The target is the FaeA-like protein from Photorhabdus: MENRKDSTQPSQTDQVLNVISKLCTVRKMQVAPPPESWPSTRDVAEQCNFTIYKARYLLLKLANKGLVMVTPSPVKNSLRWYISEDKIKPI

The starting binder is a nanobody, numbered sequentially along its chain: QVQLVESGGGMVQPGGSLRLSCAASGFTFSDDQMSWVRRAPGKGPEWVSVINGSGSITSYADSVEGRFTISRDNAKNTLYLQMNSLKPEDTALYYCARLIVTDDTFSEYWGQGTQVTVSS

Predicted complex (target, then binder):
């Protein structure tokens, strides 16, 4: 599945992770910028060329694995997401 | 049974400091994003700060940045909020909140809150 060395296309969750990492370009030590500046679900969807539904689903999967953070309520009318350094490998 | 119990609130003069604690039980505390939320009199809830499971990433609302510090001690299952340079507008009921995420949705679980009153 993901064992191919020269795969021409990353998985959809890898695409989302790469996009949110780029959108979170400024990372000070342990303090993230205010959530108003975090990528929205729409920002991720547009960069990945996914629907908002698909982007949300994939972002939730990443959050469930501890790889992204999410605002507990909408900020500027959308949930906001931020890259997390928690690395819990799934079994 | 999931429980979040906040403590450390009280009355303090402007410019003072308080440290809030949140004792967590009934879940694997170190796996979960945690936050502080406050509710001022007659107002809706306002998130204050958020921290990821390991404690490596934090963020703050603009109104408290530079004055408040969120932290966690995963060995003691405890979340903290250090509040410095308190202002009257910080007066609120402060809640510890746990983010619960599944592949399909998320929700928050709140404790009962601890009152902070900043008054001359």

All structures and binding outcomes here are computed predictions, not measurements.

## Candidate 1: Q33->R

What is the expected affinity change for the Q33->R variant?

Result: A large decrease. In the starting design, CDR1 residue Q33 rests against target M69 and hydrogen-bonds to the backbone of target V70. Arginine leaves no reliable pose, perhaps because it is too long to serve this polar contact. The starting design remains the incumbent, the best so far.

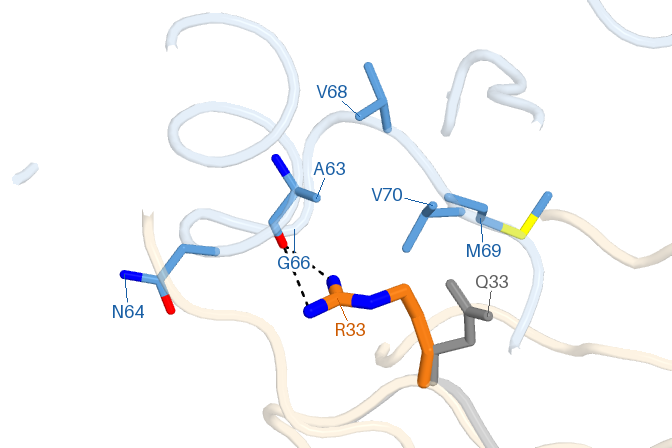
Q33->R near target M69 and V70, with the old side chain gray, the new one orange and target residues blue. These views use one predicted model apiece and draw its polar contacts as dashes; the text follows the consensus of the predictions, so the two can differ.

## Candidate 2: N52->R

Assuming the N52->R variant were built, would it beat the incumbent at binding the target?

Result: Probably not; it is predicted to fall far short. N52, in CDR2, lies against target M69 and D86 and hydrogen-bonds to target S84. Arginine might seem a good partner for the acidic D86, but no convincing complex forms, possibly for lack of room.

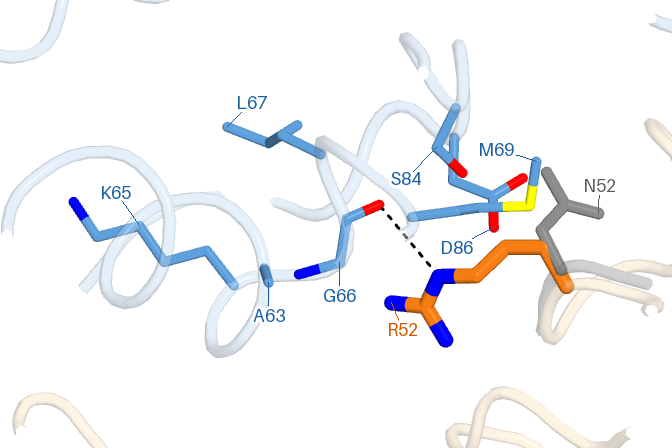
N52->R beside target M69, S84 and D86.

## Candidate 3: I57->S

True or false: I57->S would cost the binder some of its binding to the target.

Result: True, predicted binding drops sharply. I57, in CDR2, sits against target M69 and Y82. With a small, polar serine the binder has no dependable placement, suggesting that this patch needs hydrophobic cover.

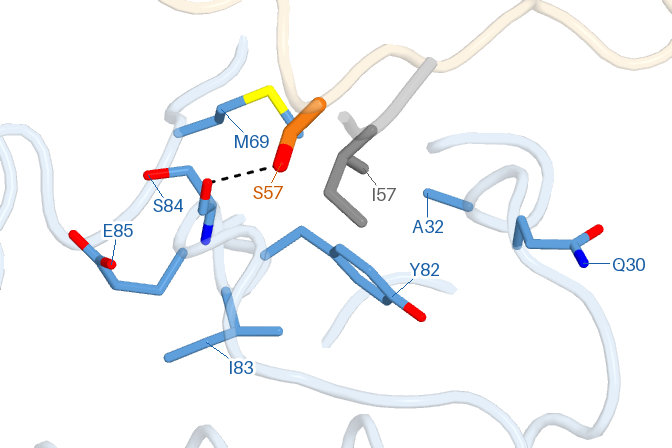
I57->S beside target M69 and Y82.

## Candidate 4: T102->V

What does T102->V do to the interaction with the target?

Result: It loosens the modelled interaction. T102, in CDR3, only grazes target L60 and N64, and valine makes no consistent contact. Binder S59 gains contact with target A32, while binder D103 loses its hydrogen bond to target N64. The cost may be indirect, through the shape of the loop.

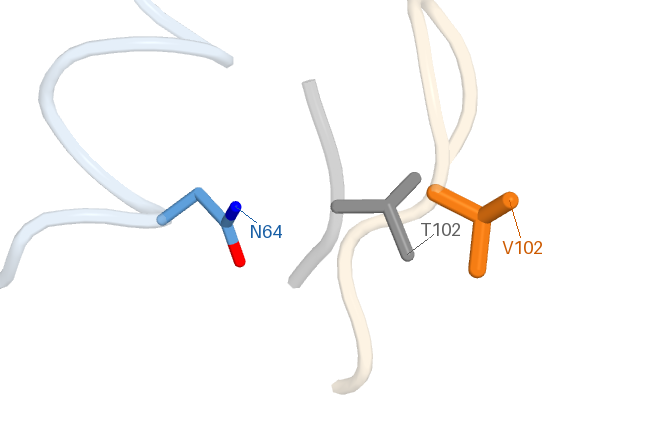
T102->V near target N64.

## Candidate 5: N52->L

How is affinity expected to change with N52->L?

Result: It falls steeply in the prediction, with no trustworthy pose. Leucine is close to asparagine in size but cannot make its hydrogen bond to target S84. Since arginine also fails, the position probably needs both compactness and polarity.

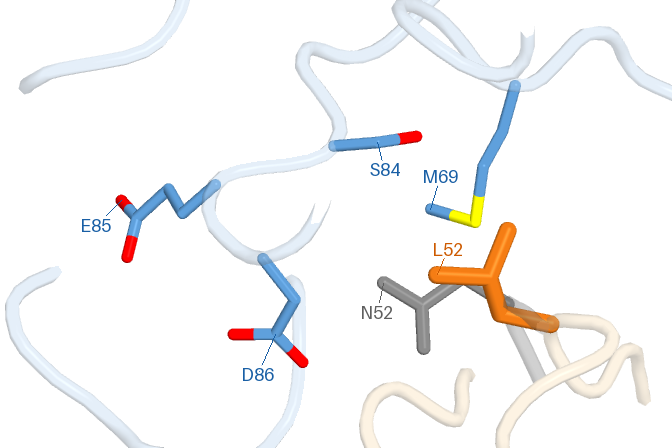
N52->L beside target M69, S84 and D86.

## Candidate 6: S59->Y

Would a binder carrying S59->Y outdo the incumbent?

Result: Probably not; its computed binding is far weaker. S59, in CDR2, hydrogen-bonds to the backbone of target P33 and touches target W38. The variant finds no settled pose, and a tyrosine ring is plausibly too large so near the target backbone.

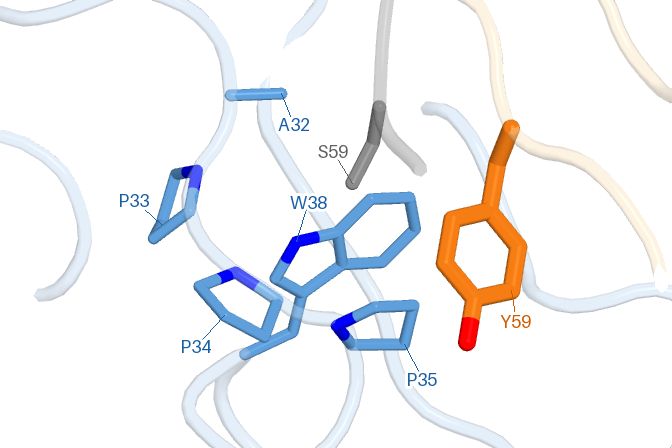
S59->Y near target A32, P33 and W38.

## Candidate 7: F106->P

True or false: F106->P would weaken binding to the target.

Result: False; predicted binding improves greatly. F106, in CDR3, contacts target L60, P72 and L79. Proline keeps P72 and L79 and trades L60 for V70, while binder L99 also reaches target P72. Elsewhere, binder S59 moves from target W38 to A32, and binder D103 loses its hydrogen bond to target N64.

A smaller nonpolar side chain may let the loop sit more snugly on this hydrophobic patch. This candidate becomes the incumbent, and F106->P is carried forward.

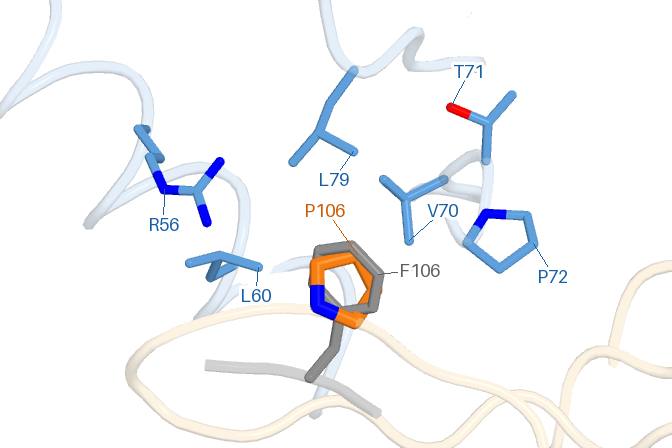
F106->P among target L60, V70, P72 and L79.

## Candidate 8: P106->L

Can you say what P106->L does to the interaction?

Result: Nothing notable; the modelled interaction holds. Leucine keeps proline's contacts with target V70, P72 and L79 and adds L60. Binder D103 regains its hydrogen bond to target N64, while the backbone of binder D104 loses its bond to target R56. Modest size and nonpolar character seem to matter more than proline's rigidity. The incumbent keeps P106.

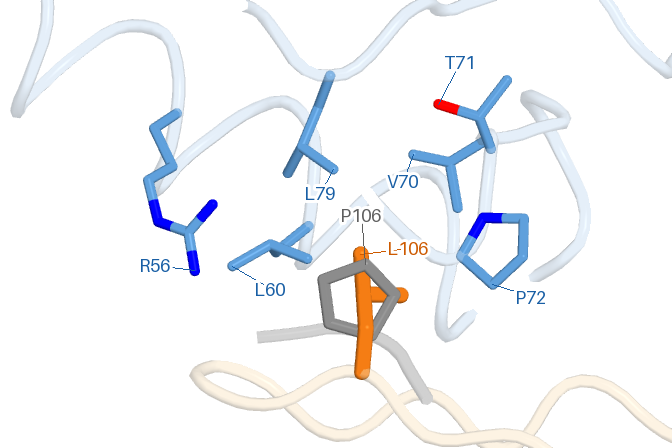
P106->L among target L60, V70, P72 and L79.

## Candidate 9: S59->L

What affinity change is expected from S59->L?

Result: A large predicted decrease. Serine touches target A32 and hydrogen-bonds to the P33 backbone, whereas leucine meets target P35, W38 and M69 in a shifted pose. Binder W47 and V50 leave target P35 and W38, respectively, for P72, and binder T58 loses its backbone pairing with target Q30. Together with the tyrosine result, this suggests that a small hydrogen-bonding residue keeps CDR2 aligned.

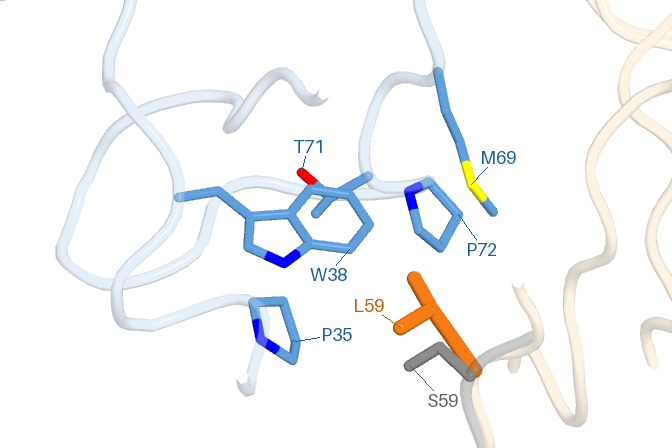
S59->L near target P35, W38 and M69, with the old binder laid onto the new pose.

## Candidate 10: S56->G

If the S56->G variant were made, would it bind better than the incumbent?

Result: Probably not; they are predicted to be about even. S56, in CDR2, brushes target Q30 and E85, and glycine brushes only Q30. The serine side chain appears to contribute little, and the mutation is not kept.

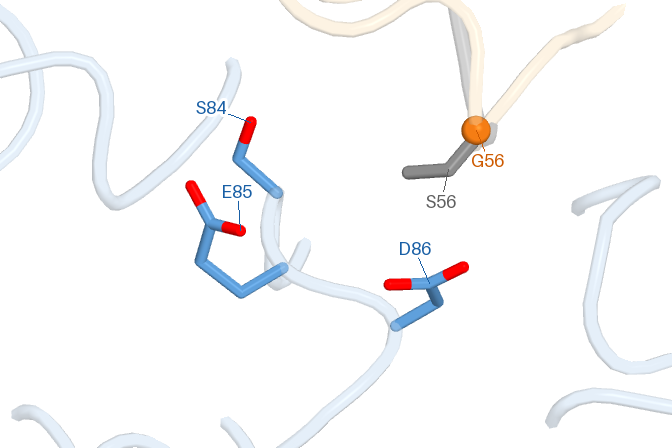
S56->G near target S84, E85 and D86.

## Candidate 11: E108->L

True or false: E108->L would cost the binder some affinity.

Result: False; computed binding is retained. Glutamate and leucine at this CDR3 position both lean on target P72, so the contact probably depends on side-chain carbons more than on charge. The incumbent keeps E108.

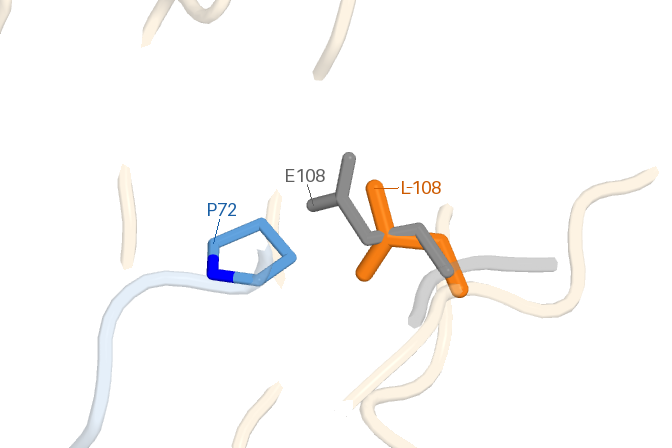
E108->L beside target P72.

## Candidate 12: E108->F

What effect does E108->F have on the interaction?

Result: It is predicted to loosen it greatly. Phenylalanine still touches target P72, but binder L99 and P106 both lose that residue. New contacts, including binder W47 with target P72 and binder P106 with target L60, do not compensate. Since leucine is tolerated, the bulkier ring may be displacing its CDR3 neighbors.

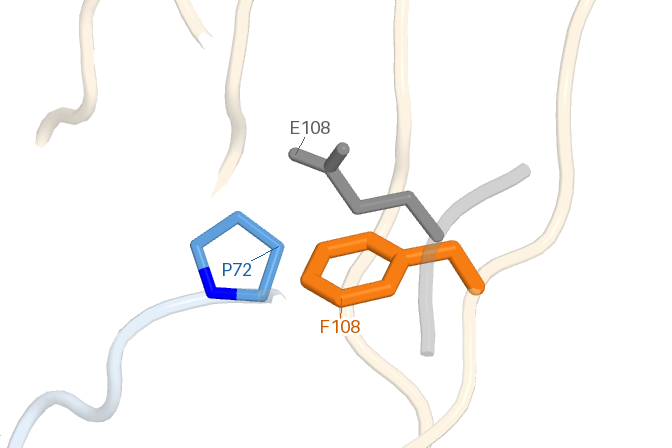
E108->F beside target P72.

## Candidate 13: S54->D

What is the expected affinity change for the S54->D variant?

Result: A large decrease, with no credible pose predicted. In the incumbent, CDR2 residue S54 has no stable target contact, so lost contacts do not explain the outcome. One possibility is repulsion between the new aspartate and nearby target E85 and D86.

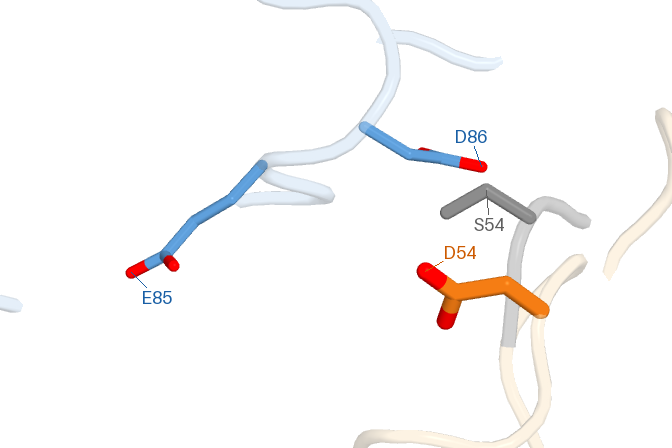
S54->D near target E85 and D86.

## Candidate 14: P106->N

Assuming the P106->N variant were built, would it beat the incumbent?

Result: Probably not; it falls far behind in the prediction. Proline's contacts with target V70, P72 and L79 vanish, and asparagine makes no lasting replacements. The backbone hydrogen bond from binder D104 to target R56 also goes. A polar amide seems poorly matched to this hydrophobic patch.

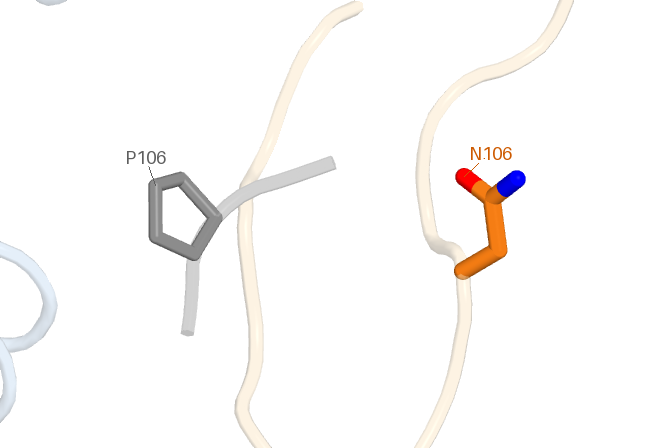
P106->N, with the old binder laid onto the new pose and no target residue close enough to draw.

## Candidate 15: P106->Y

True or false: P106->Y would give up some binding to the target.

Result: True, and the predicted loss is large. Tyrosine contacts target L60, P72 and L79 and hydrogen-bonds to the P72 backbone, but misses V70. Binder L99 loses target P72, and binder D104 loses its bond to target R56. The packing resembles that of the original phenylalanine, suggesting that aromatic rings fit poorly here even with an added hydrogen bond.

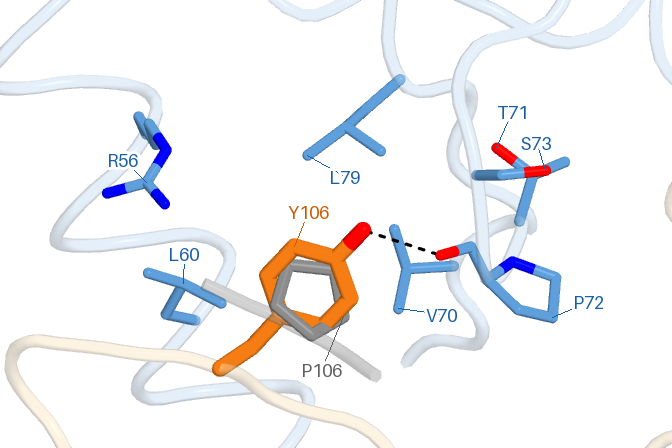
P106->Y among target L60, V70, P72 and L79.

## Candidate 16: V50->E

Can you say what V50->E does to the interaction with the target?

Result: It severely loosens the modelled interaction. V50, in CDR2, nestles against target W38 and M69. Glutamate yields no reliable complex, probably because burying a charge against these nonpolar side chains is costly.

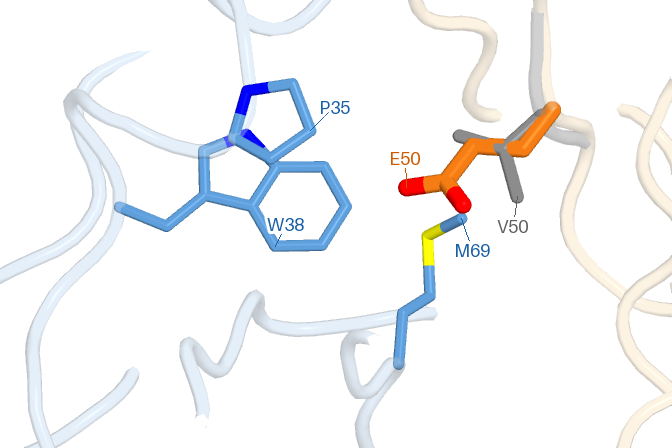
V50->E near target P35, W38 and M69, with the variant laid onto the incumbent's pose.

## Candidate 17: I51->L

How is affinity expected to respond to I51->L?

Result: No change to speak of is predicted. Isoleucine and leucine at this CDR2 position both just skim target M69, so the conservative swap seems to leave the interface as it is. The incumbent keeps I51.

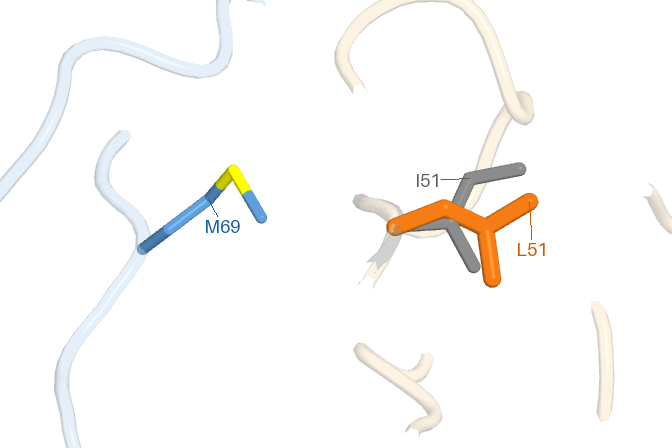
I51->L near target M69.

## Candidate 18: D103->I

Would the D103->I variant, if built, bind the target better than the incumbent?

Result: Most likely, yes; predicted binding improves. In the incumbent, CDR3 residue D103 only grazes target L60, and isoleucine lightly touches target Y57 and L60. Such faint contacts do not fully explain the gain, though a nonpolar side chain may suit these neighbors better than a charge. This candidate becomes the incumbent, carrying I103 alongside P106.

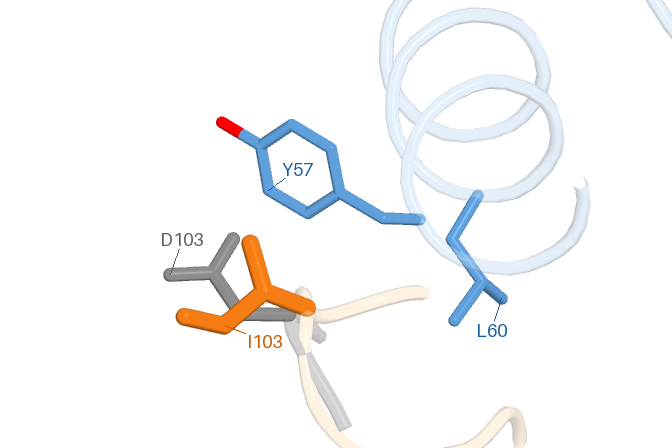
D103->I near target Y57 and L60.

## Candidate 19: V101->W

True or false: V101->W would cost the binder some of its hold on the target.

Result: True, computed binding falls sharply. V101, in CDR3, fits against the target helix at L60, A63 and N64, and its backbone hydrogen-bonds to N64. Tryptophan keeps L60 but otherwise turns to target V70 and P72, and binder D104 loses its bond to target R56. Hydrogen bonds gained from binder N52 and S54 to target D86 do not make up the difference. The ring is probably too large for valine's place, and the incumbent stands.

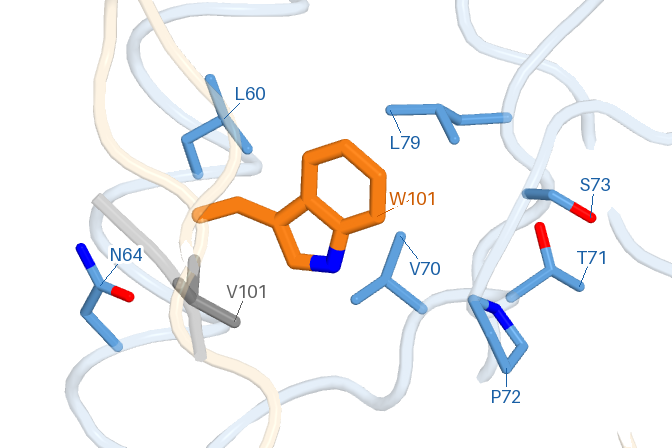
V101->W among target L60, N64, V70 and P72.

## What the predictions favor

The best design overall is candidate 18, D103->I/F106->P, which has a confidently modelled interface and is predicted to bind far better than the starting design.

Its sequence is: QVQLVESGGGMVQPGGSLRLSCAASGFTFSDDQMSWVRRAPGKGPEWVSVINGSGSITSYADSVEGRFTISRDNAKNTLYLQMNSLKPEDTALYYCARLIVTIDTPSEYWGQGTQVTVSS

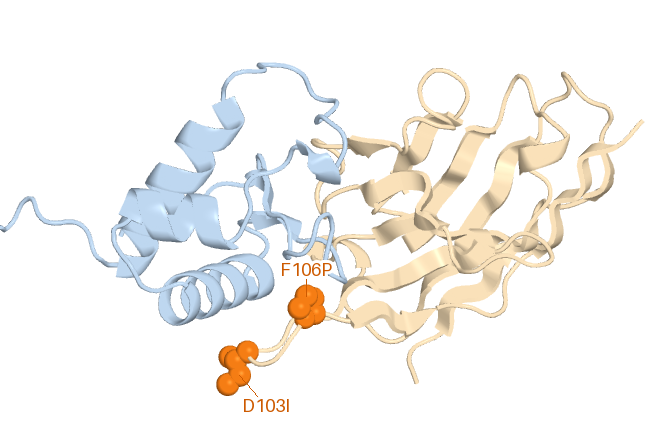
The whole final complex, with the target pale blue, the binder pale orange and the side chains changed by D103->I/F106->P as orange spheres.

Around target M69, W38 and Y82, the predictions favor hydrophobic cover from binder V50 and I57, bordered by well-fitted hydrogen bonds. Binder Q33 bonds to the target's V70 backbone, N52 to its S84, and the small S59 to its P33 backbone, while binder T58 pairs backbone to backbone with target Q30 and A32.

In CDR3, they favor nonpolar side chains of modest size: proline or leucine at 106 against target V70, P72 and L79, valine at 101 against the helix, and isoleucine over aspartate at 103. Binder position 108 accepts glutamate or leucine, and the lightly engaged 51 and 56 tolerate the small changes tried.

The predictions disfavor aromatic bulk at binder positions 59, 101, 106 and 108, and polar or charged replacements at the hydrophobic positions 50, 57 and 106. They also argue against swapping the hydrogen-bonding side chains at 33, 52 and 59 for longer or nonpolar ones, and against a negative charge at 54, near target E85 and D86.